Student: How does a binder grip a surface where charged and polar side chains mingle with a few greasy ones, and water competes for every hydrogen bond? My target is Primase C-terminal 1 domain-containing protein, or possibly one domain of it.

Target: MQRGGEGRLMFDDRPDFRPNLTPREIFQLGSFGGTYWRPIYSSVLSMELSDQHLEFEEWWEGIPSSFLTSEVYDKSVNRFGVKSGTSLEMWESKGWISSEDPYGWVQWYCRFFSGRRGPDDDRQIKRWKSFAGERGRFRSQLIKKVIAREAGFDDDSVSPVIRQSLQHWGYRLTESDFDKAALRLWEKSF

Starting nanobody, numbered sequentially along its chain: QVQLQESGGGLVQAGGSLRLSCAASGSDIIIKSVDWDRQAPGKQRELVATILSRGVAQYADSVKGRFTISRDNAKNTVYLQMNSLKPEDTAVYYCNAMIRDADGSQRYYWGQGTQVTVSS

Predicted structure:
Amino acid sequence: MQRGGEGRLMFDDRPDFRPNLTPREIFQLGSFGGTYWRPIYSSVLSMELSDQHLEFEEWWEGIPSSFLTSEVYDKSVNRFGVKSGTSLEMWESKGWISSEDPYGWVQWYCRFFSGRRGPDDDRQIKRWKSFAGERGRFRSQLIKKVIAREAGFDDDSVSPVIRQSLQHWGYRLTESDFDKAALRLWEKSF
Amino acid sequence: QVQLQESGGGLVQAGGSLRLSCAASGSDIIIKSVDWDRQAPGKQRELVATILSRGVAQYADSVKGRFTISRDNAKNTVYLQMNSLKPEDTAVYYCNAMIRDADGSQRYYWGQGTQVTVSS
């Protein structure tokens, strides 16, 4: 895996997609209350699915199963100790789940990271941009809160729910991203 | 360079059987997972069966109990045994595989599809 400056992951064919957490890092840091890869019934596929984390088995070396396949949500697994996100069932009911990736955006990200390319990539990257991109809703909210509190960009006490949500989207606020956005906001004030 | 070759499609009467094969060519490769999809005319492509590197297999409700996916690692081949075929199983069947190439990179490969036609 190749990394650019500031931990940025480099995808030559999609330079507009710039996460900075690998699929392994999302789960190793603690995400989804440990339940992401649990057994599910996929209403989109009309099929029972289990053990789908084994598609990327080598990536999970050293990560306990309680971080991957738990059937009970445990917020203490989460990096920031808070519950974040909505249920897979709710996403299915809204038509947001593609049959190509029945577990959702992170499953898509795992496959994209492995080199899969397909017609759903534009939709999935657009969704990432809207939440975690440079002007994304969650990133922008976090930066504004950090500025308002006069805190460091990495002060985990500032907006832990938003930080947990961004981690689920493969993004962690960096000093460079914070400084660039803060300068832009300062310039608009004058 | 990896090539993915499907075979075993054809015309069969209802209640009959077919065995599809998905063979990966190339040296020093490892098949990580294989999906069998199908697409009937005018319908969306659907996942039929999946098999992971450890032989973990799952099936769509519409084929469970009739289809069996299996793998032969020595031949780098995955099979879909289709029993008790019905006219609604008529479709083009595609295999899709994630393969670790000789350079250690994991890549996805798609087959061209093989036609299965089940007559009543």

Tutor: It has to repay the cost of displacing that water with packing and polar partners. All structures and outcomes here are computed, and none is measured.

Student: The first trial puts lysine in place of the nanobody's Ser33, in CDR1, which only grazes the target's Glu55. Would you estimate stronger, weaker or unchanged binding?

Tutor: Stronger, by this estimate. Lysine lies against Glu55 and forms a salt bridge, despite the like charge of the target's Arg111 nearby. Its longer reach probably helps. Lys33 is carried forward.

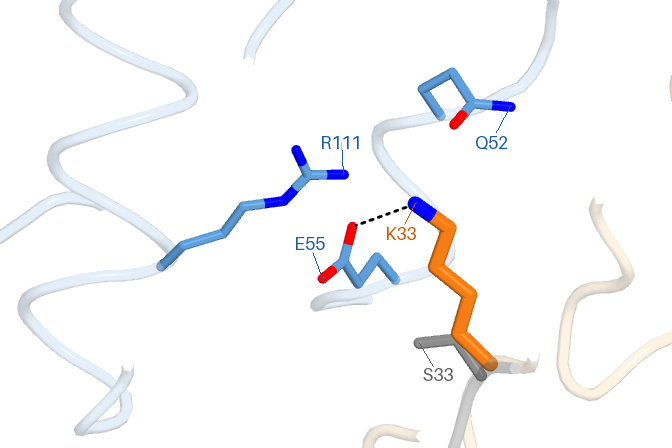
Lysine (orange) in place of Ser33 (gray), with the target's Gln52, Glu55 and Arg111 (blue). Only one of the repeated predictions is pictured each time, with dashes for its possible hydrogen bonds; some don't hold up in repeat predictions, and the text doesn't count them.

Student: Where does alanine in place of that Lys33 land against the best design so far, given lysine's hold on Glu55?

Tutor: Below it, as predicted. The salt bridge and packing go, presumably because a methyl group can hardly reach the target's glutamate.

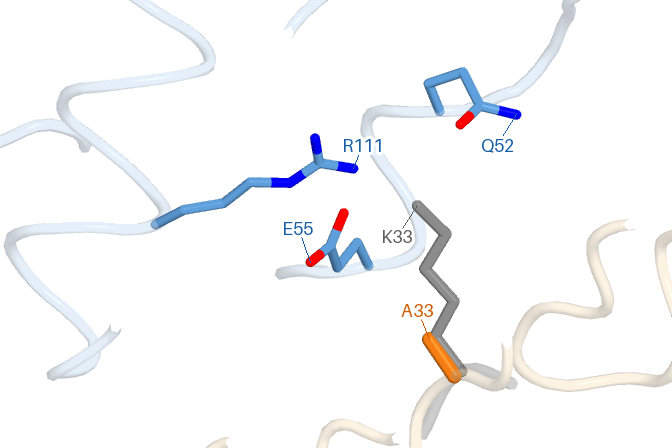
Alanine in place of Lys33, near the target's Glu55 and Arg111.

Student: Leu52 in CDR2 rests against the target's Glu55. With tyrosine there, which way would binding move?

Tutor: Sharply downward, most likely. Tyrosine contacts the target's Asp51, Gln52, Leu54 and Glu55, hydrogen bonding to Gln52, but the nanobody's Gln58 loses a hydrogen bond to the target's Ser50. The bulky ring may disturb its neighbours' fit.

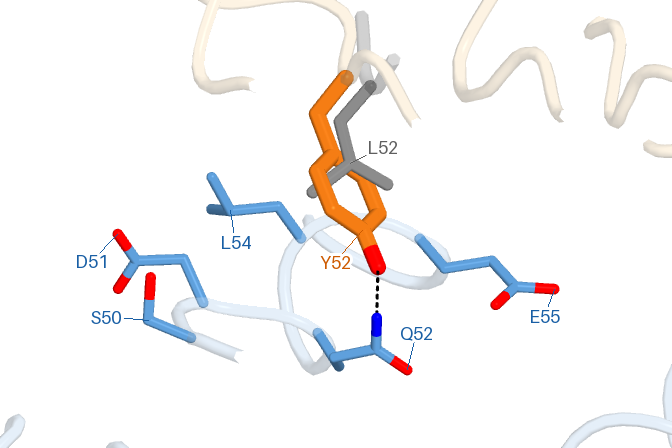
Tyrosine in place of Leu52, with the target's Ser50, Asp51, Gln52, Leu54 and Glu55.

Student: What is your estimate for serine in place of CDR3's Arg100, which forms a salt bridge with the target's Glu58?

Tutor: Binding is preserved, by this estimate, although serine makes no lasting contact. That bridge seems dispensable. With no gain, Arg100 stays.

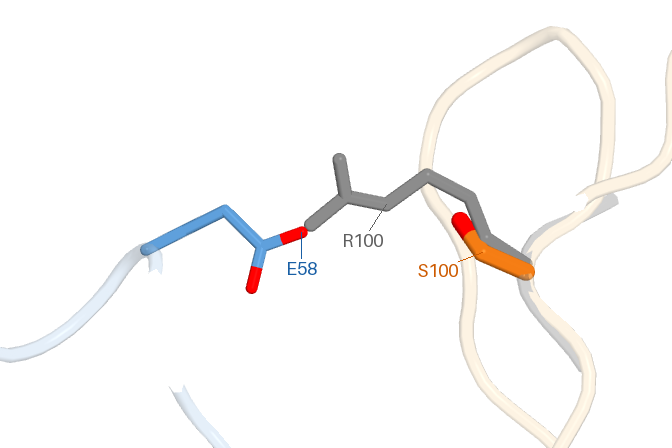
Serine in place of Arg100, near the target's Glu58.

Student: CDR2's Arg54 touches the target's Leu54 and pairs with its Glu57. Where does lysine in its place land?

Tutor: On par, by prediction. Lysine only brushes Glu57, so a firm pairing may matter little here. Arginine stays.

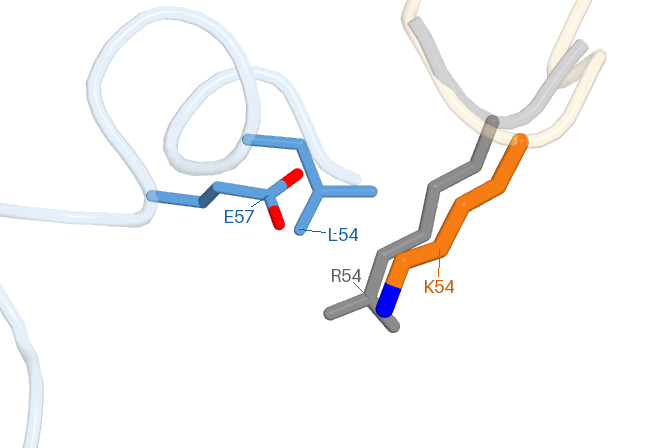
Lysine in place of Arg54, near the target's Leu54 and Glu57.

Student: Suppose asparagine takes the place of the nanobody's Lys33, with its packing and salt bridge to the target's Glu55. Which way would binding go?

Tutor: Downward, most likely. Asparagine still touches Glu55, but the bridge disappears and the nanobody's Leu52 and Met98 stop packing there. A short amide apparently supports this cluster less well.

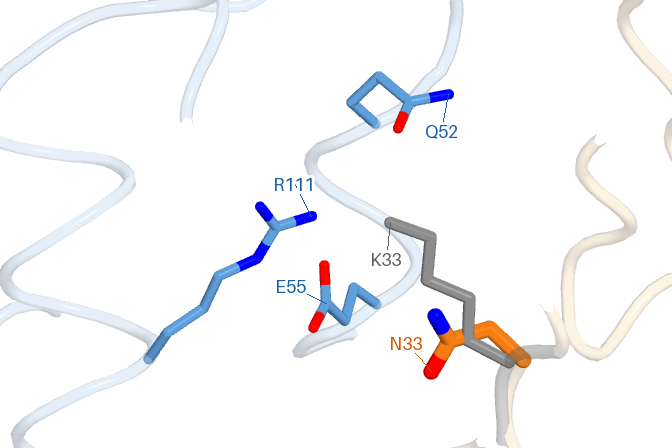
Asparagine in place of Lys33, near the target's Glu55 and Arg111.

Student: Does histidine in place of CDR2's Thr50, which skims the target's Met47, strengthen, weaken or preserve binding?

Tutor: Preserves it, by this estimate. Histidine hydrogen bonds to the target's Gln52, while the nanobody's Leu52 and Tyr108 lose some packing. The changes may cancel, and threonine stays.

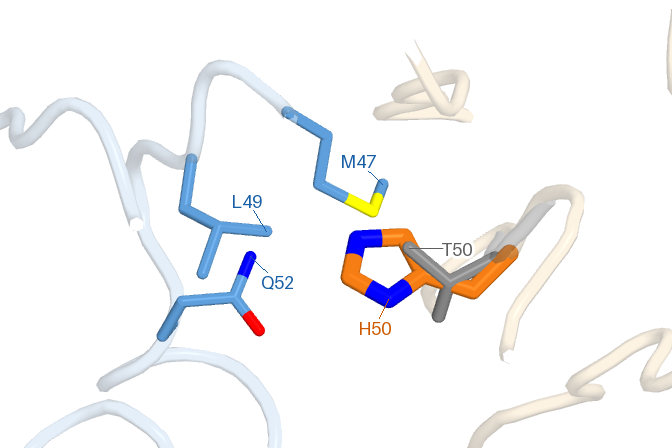
Histidine in place of Thr50, with the target's Met47, Leu49 and Gln52.

Student: CDR3's Tyr108 hydrogen bonds to the target's Glu55 and lies against its Arg111 and Arg116. Where does threonine in its place land?

Tutor: Far below the best design so far, by prediction. Threonine scarcely reaches Arg116, and the nanobody's Lys33 bridge and Met98 packing with Glu55 vanish too. Its hydroxyl probably sits too near the backbone to stand in for tyrosine's.

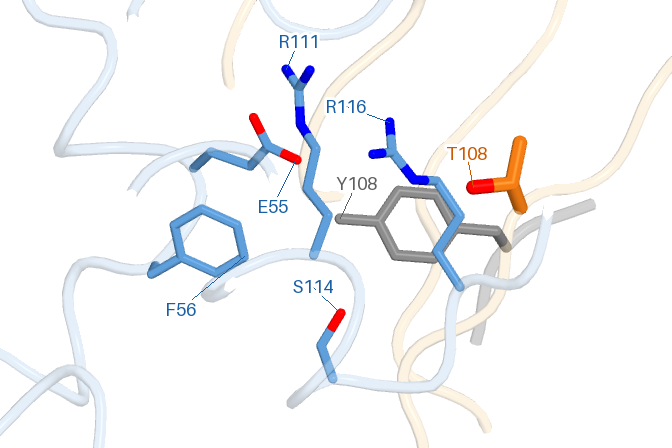
Threonine in place of Tyr108, with the target's Glu55, Arg111 and Arg116.

Student: With isoleucine in place of CDR2's Tyr59, which has only a glancing contact with the target's Met47, where would binding move?

Tutor: Probably nowhere. Isoleucine is just as marginal, suggesting that this position contributes little. Tyrosine stays.

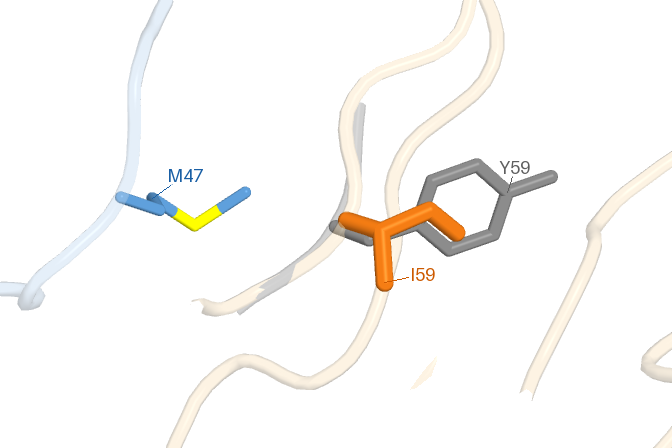
Isoleucine in place of Tyr59, near the target's Met47.

Student: CDR2's Gln58 packs against the target's Leu49 and hydrogen bonds to its Gln52 and Ser50, including Ser50's backbone. Your estimate for glycine in its place?

Tutor: Weaker binding, by this estimate. Glycine merely skirts the target's Met47 and Glu48, and the nanobody's Lys33 loses its salt bridge. Glutamine's amide, both donor and acceptor, likely anchors this target loop.

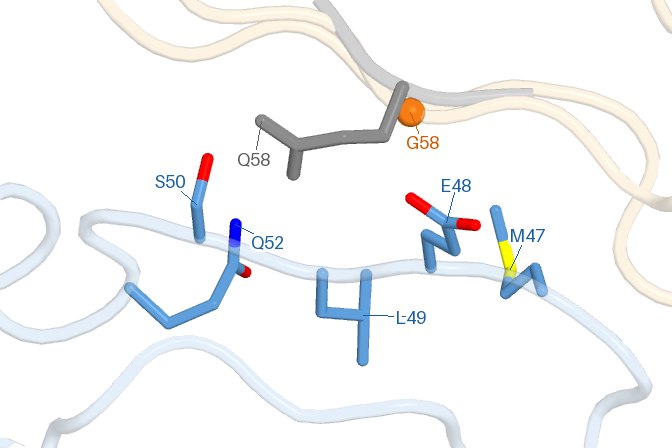
Glycine in place of Gln58, with the target's Met47, Glu48, Leu49, Ser50 and Gln52.

Student: Where does histidine in place of CDR3's Met98, which rests on the target's Glu55, land?

Tutor: Above the best design so far, by prediction. Histidine hydrogen bonds to Glu55 and packs against both it and the target's Phe56. The nanobody's Lys32 gains a hydrogen bond to Glu55's backbone, its Gln106 gains one to the target's Glu58, and its Tyr108 meets the target's Ser114, although the Lys33 salt bridge is lost. A polar ring plausibly suits an acid beside an aromatic residue. His98 is carried forward with Lys33.

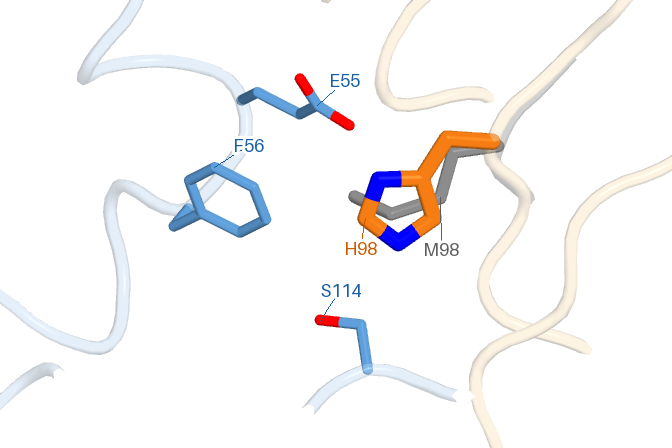
Histidine in place of Met98, with the target's Glu55, Phe56 and Ser114.

Student: If that design takes asparagine in place of its Leu52, still against the target's Glu55, which way would binding move?

Tutor: It most likely stays flat. Asparagine only grazes the target's Asp51 and Leu54. Leucine stays, but its packing seems optional, which points to bulk as tyrosine's problem.

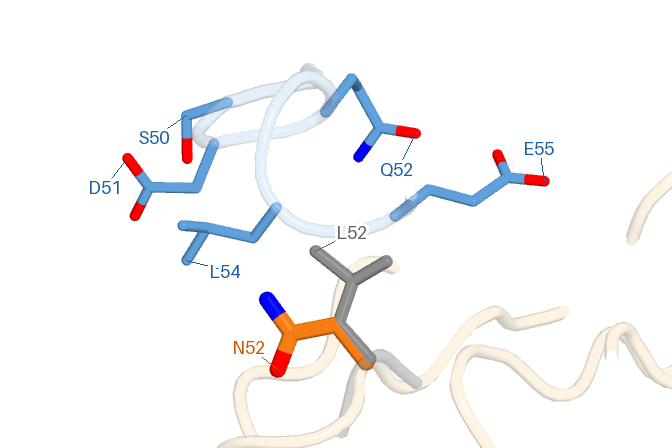
Asparagine in place of Leu52, with the target's Asp51, Leu54 and Glu55.

Student: With His98 present, what is your estimate for lysine in place of the nanobody's Arg54, still paired with the target's Glu57?

Tutor: Preserved binding, by this estimate. This time lysine keeps the salt bridge. Either positive residue seems adequate, and arginine stays.

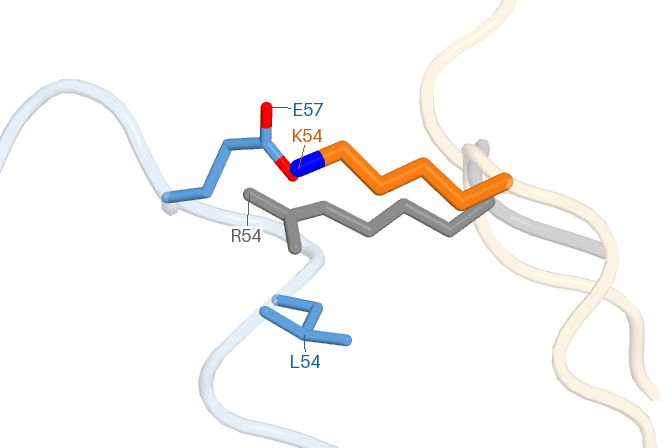
Lysine in place of Arg54, beside the target's Leu54 and Glu57.

Student: The nanobody's Tyr108 now bonds to the target's Glu55 and packs against its Arg111, Ser114 and Arg116. Where does proline in its place land?

Tutor: Below the best design so far, as modelled. Proline keeps only Arg116, presumably lacking the reach for the rest. The nanobody's Gln106 picks up contacts with the target's Glu55 and Phe56, apparently too little compensation.

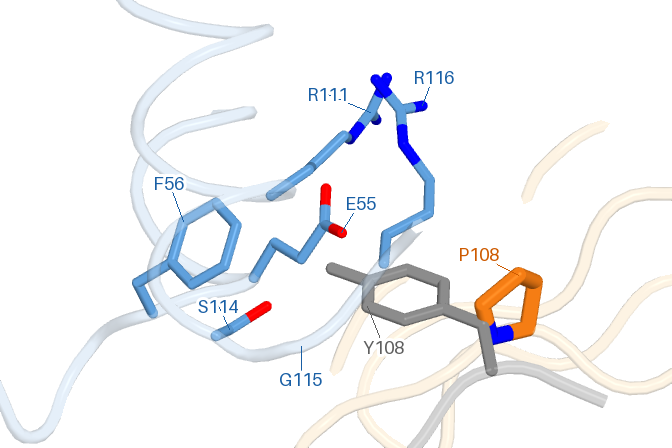
Proline in place of Tyr108, with the target's Glu55, Arg111, Ser114 and Arg116.

Student: CDR3's Gln106 hydrogen bonds to the target's Glu58. With asparagine in its place, where would binding move?

Tutor: Probably nowhere. The shorter amide trades that bond for packing against the target's Ser114, so the bond looks expendable. Glutamine stays.

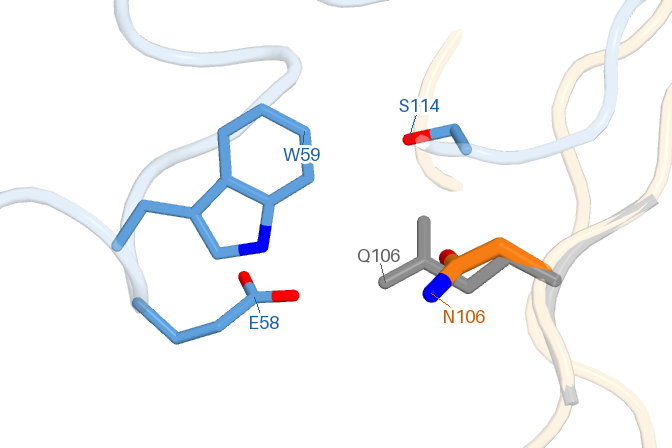
Asparagine in place of Gln106, with the target's Glu58, Trp59 and Ser114.

Student: And your estimate for valine in place of the nanobody's Tyr108, which spans from the target's Glu55 to Arg116?

Tutor: Much weaker binding, by this estimate. Only the Arg116 contact survives, and the nanobody's Lys32 and Gln106 lose their hydrogen bonds. A small greasy group seems unable to replace the ring and hydroxyl.

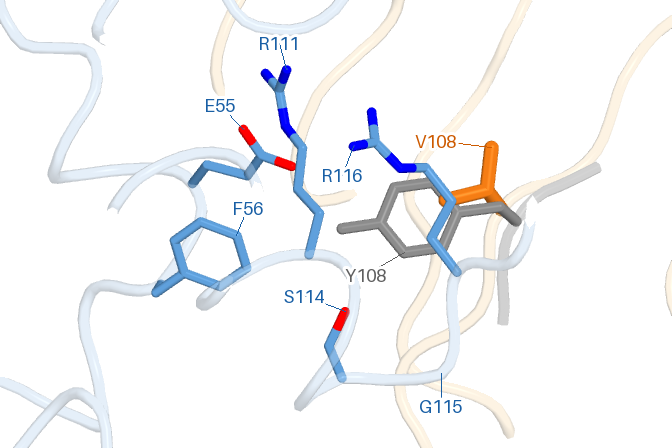
Valine in place of Tyr108, with the target's Glu55, Arg111, Ser114 and Arg116.

Student: Where does glycine land in place of the same Tyr108, with its hydrogen bond and broad packing?

Tutor: Far below, by prediction. Glycine holds no steady contact, and the nanobody's His98 shifts its packing from the target's Glu55 and Phe56 to Arg111. Tyrosine may therefore help position its neighbours. The contacts don't clearly explain why proline costs less.

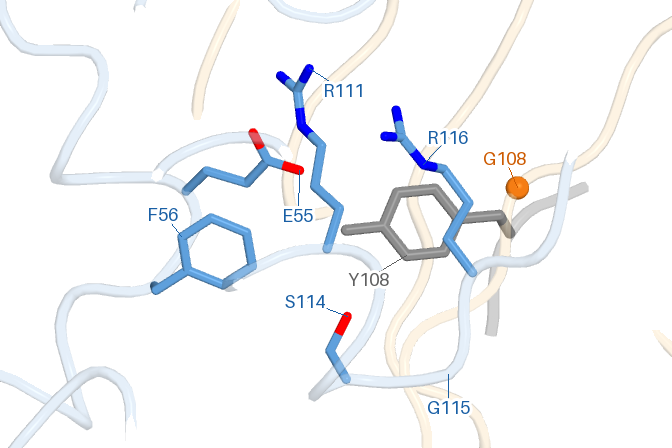
Glycine in place of Tyr108, with the target's Glu55, Phe56, Arg111 and Arg116.

Student: The nanobody's Lys33 now packs against the target's Glu55, near Arg111, without a salt bridge. With tyrosine in its place, which way would binding move?

Tutor: Most likely it stays flat. Tyrosine also packs against Glu55 and removes the like charge, while the nanobody's Leu52 and Trp110 gain packing. With His98 present, reach seems to matter more than charge. Lysine stays.

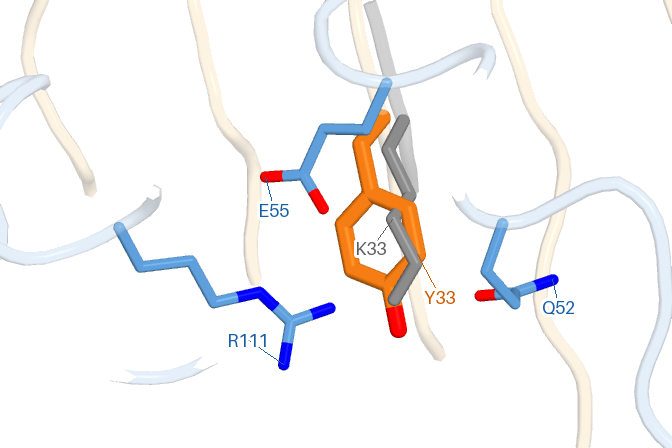
Tyrosine in place of Lys33, near the target's Glu55 and Arg111.

Student: Which design comes out best overall?

Tutor: The one with lysine in place of Ser33 and histidine in place of Met98. It is predicted to bind better than the start, with a confidently modelled interface.

Final nanobody: QVQLQESGGGLVQAGGSLRLSCAASGSDIIIKKVDWDRQAPGKQRELVATILSRGVAQYADSVKGRFTISRDNAKNTVYLQMNSLKPEDTAVYYCNAHIRDADGSQRYYWGQGTQVTVSS

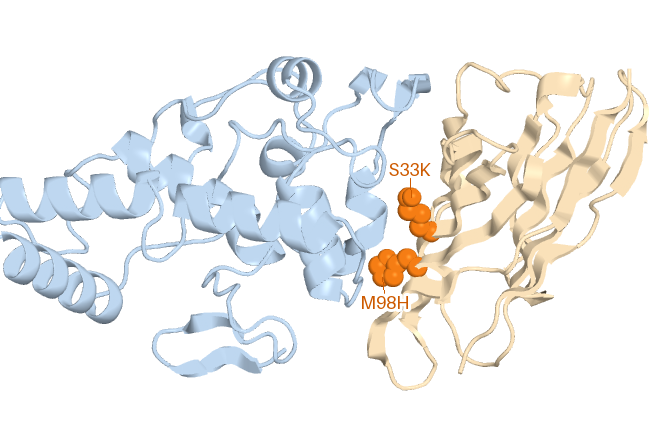
The final complex, with the target pale blue, the nanobody pale orange and the changed side chains as orange spheres.

Student: So what does this target want from a binder?

Tutor: The predictions favor surrounding the target's helical Glu55. On the nanobody, that means a long side chain at 33, histidine at 98 for a hydrogen bond and packing, and tyrosine at 108 to reach across to the target's Arg111, Ser114 and Arg116. They also favor glutamine at 58 for the target's loop around Ser50.

The nanobody's Lys32 pairs with the target's Glu58, and its framework Leu47 and Asp61 hold the target's stretch from Tyr41 to Met47, though no trial tests them. Nanobody positions 50, 54, 59, 100 and 106 tolerate the replacements tried. The predictions disfavor short side chains at 33, a bulky ring at 52, glycine at 58 and, above all, small residues at 108.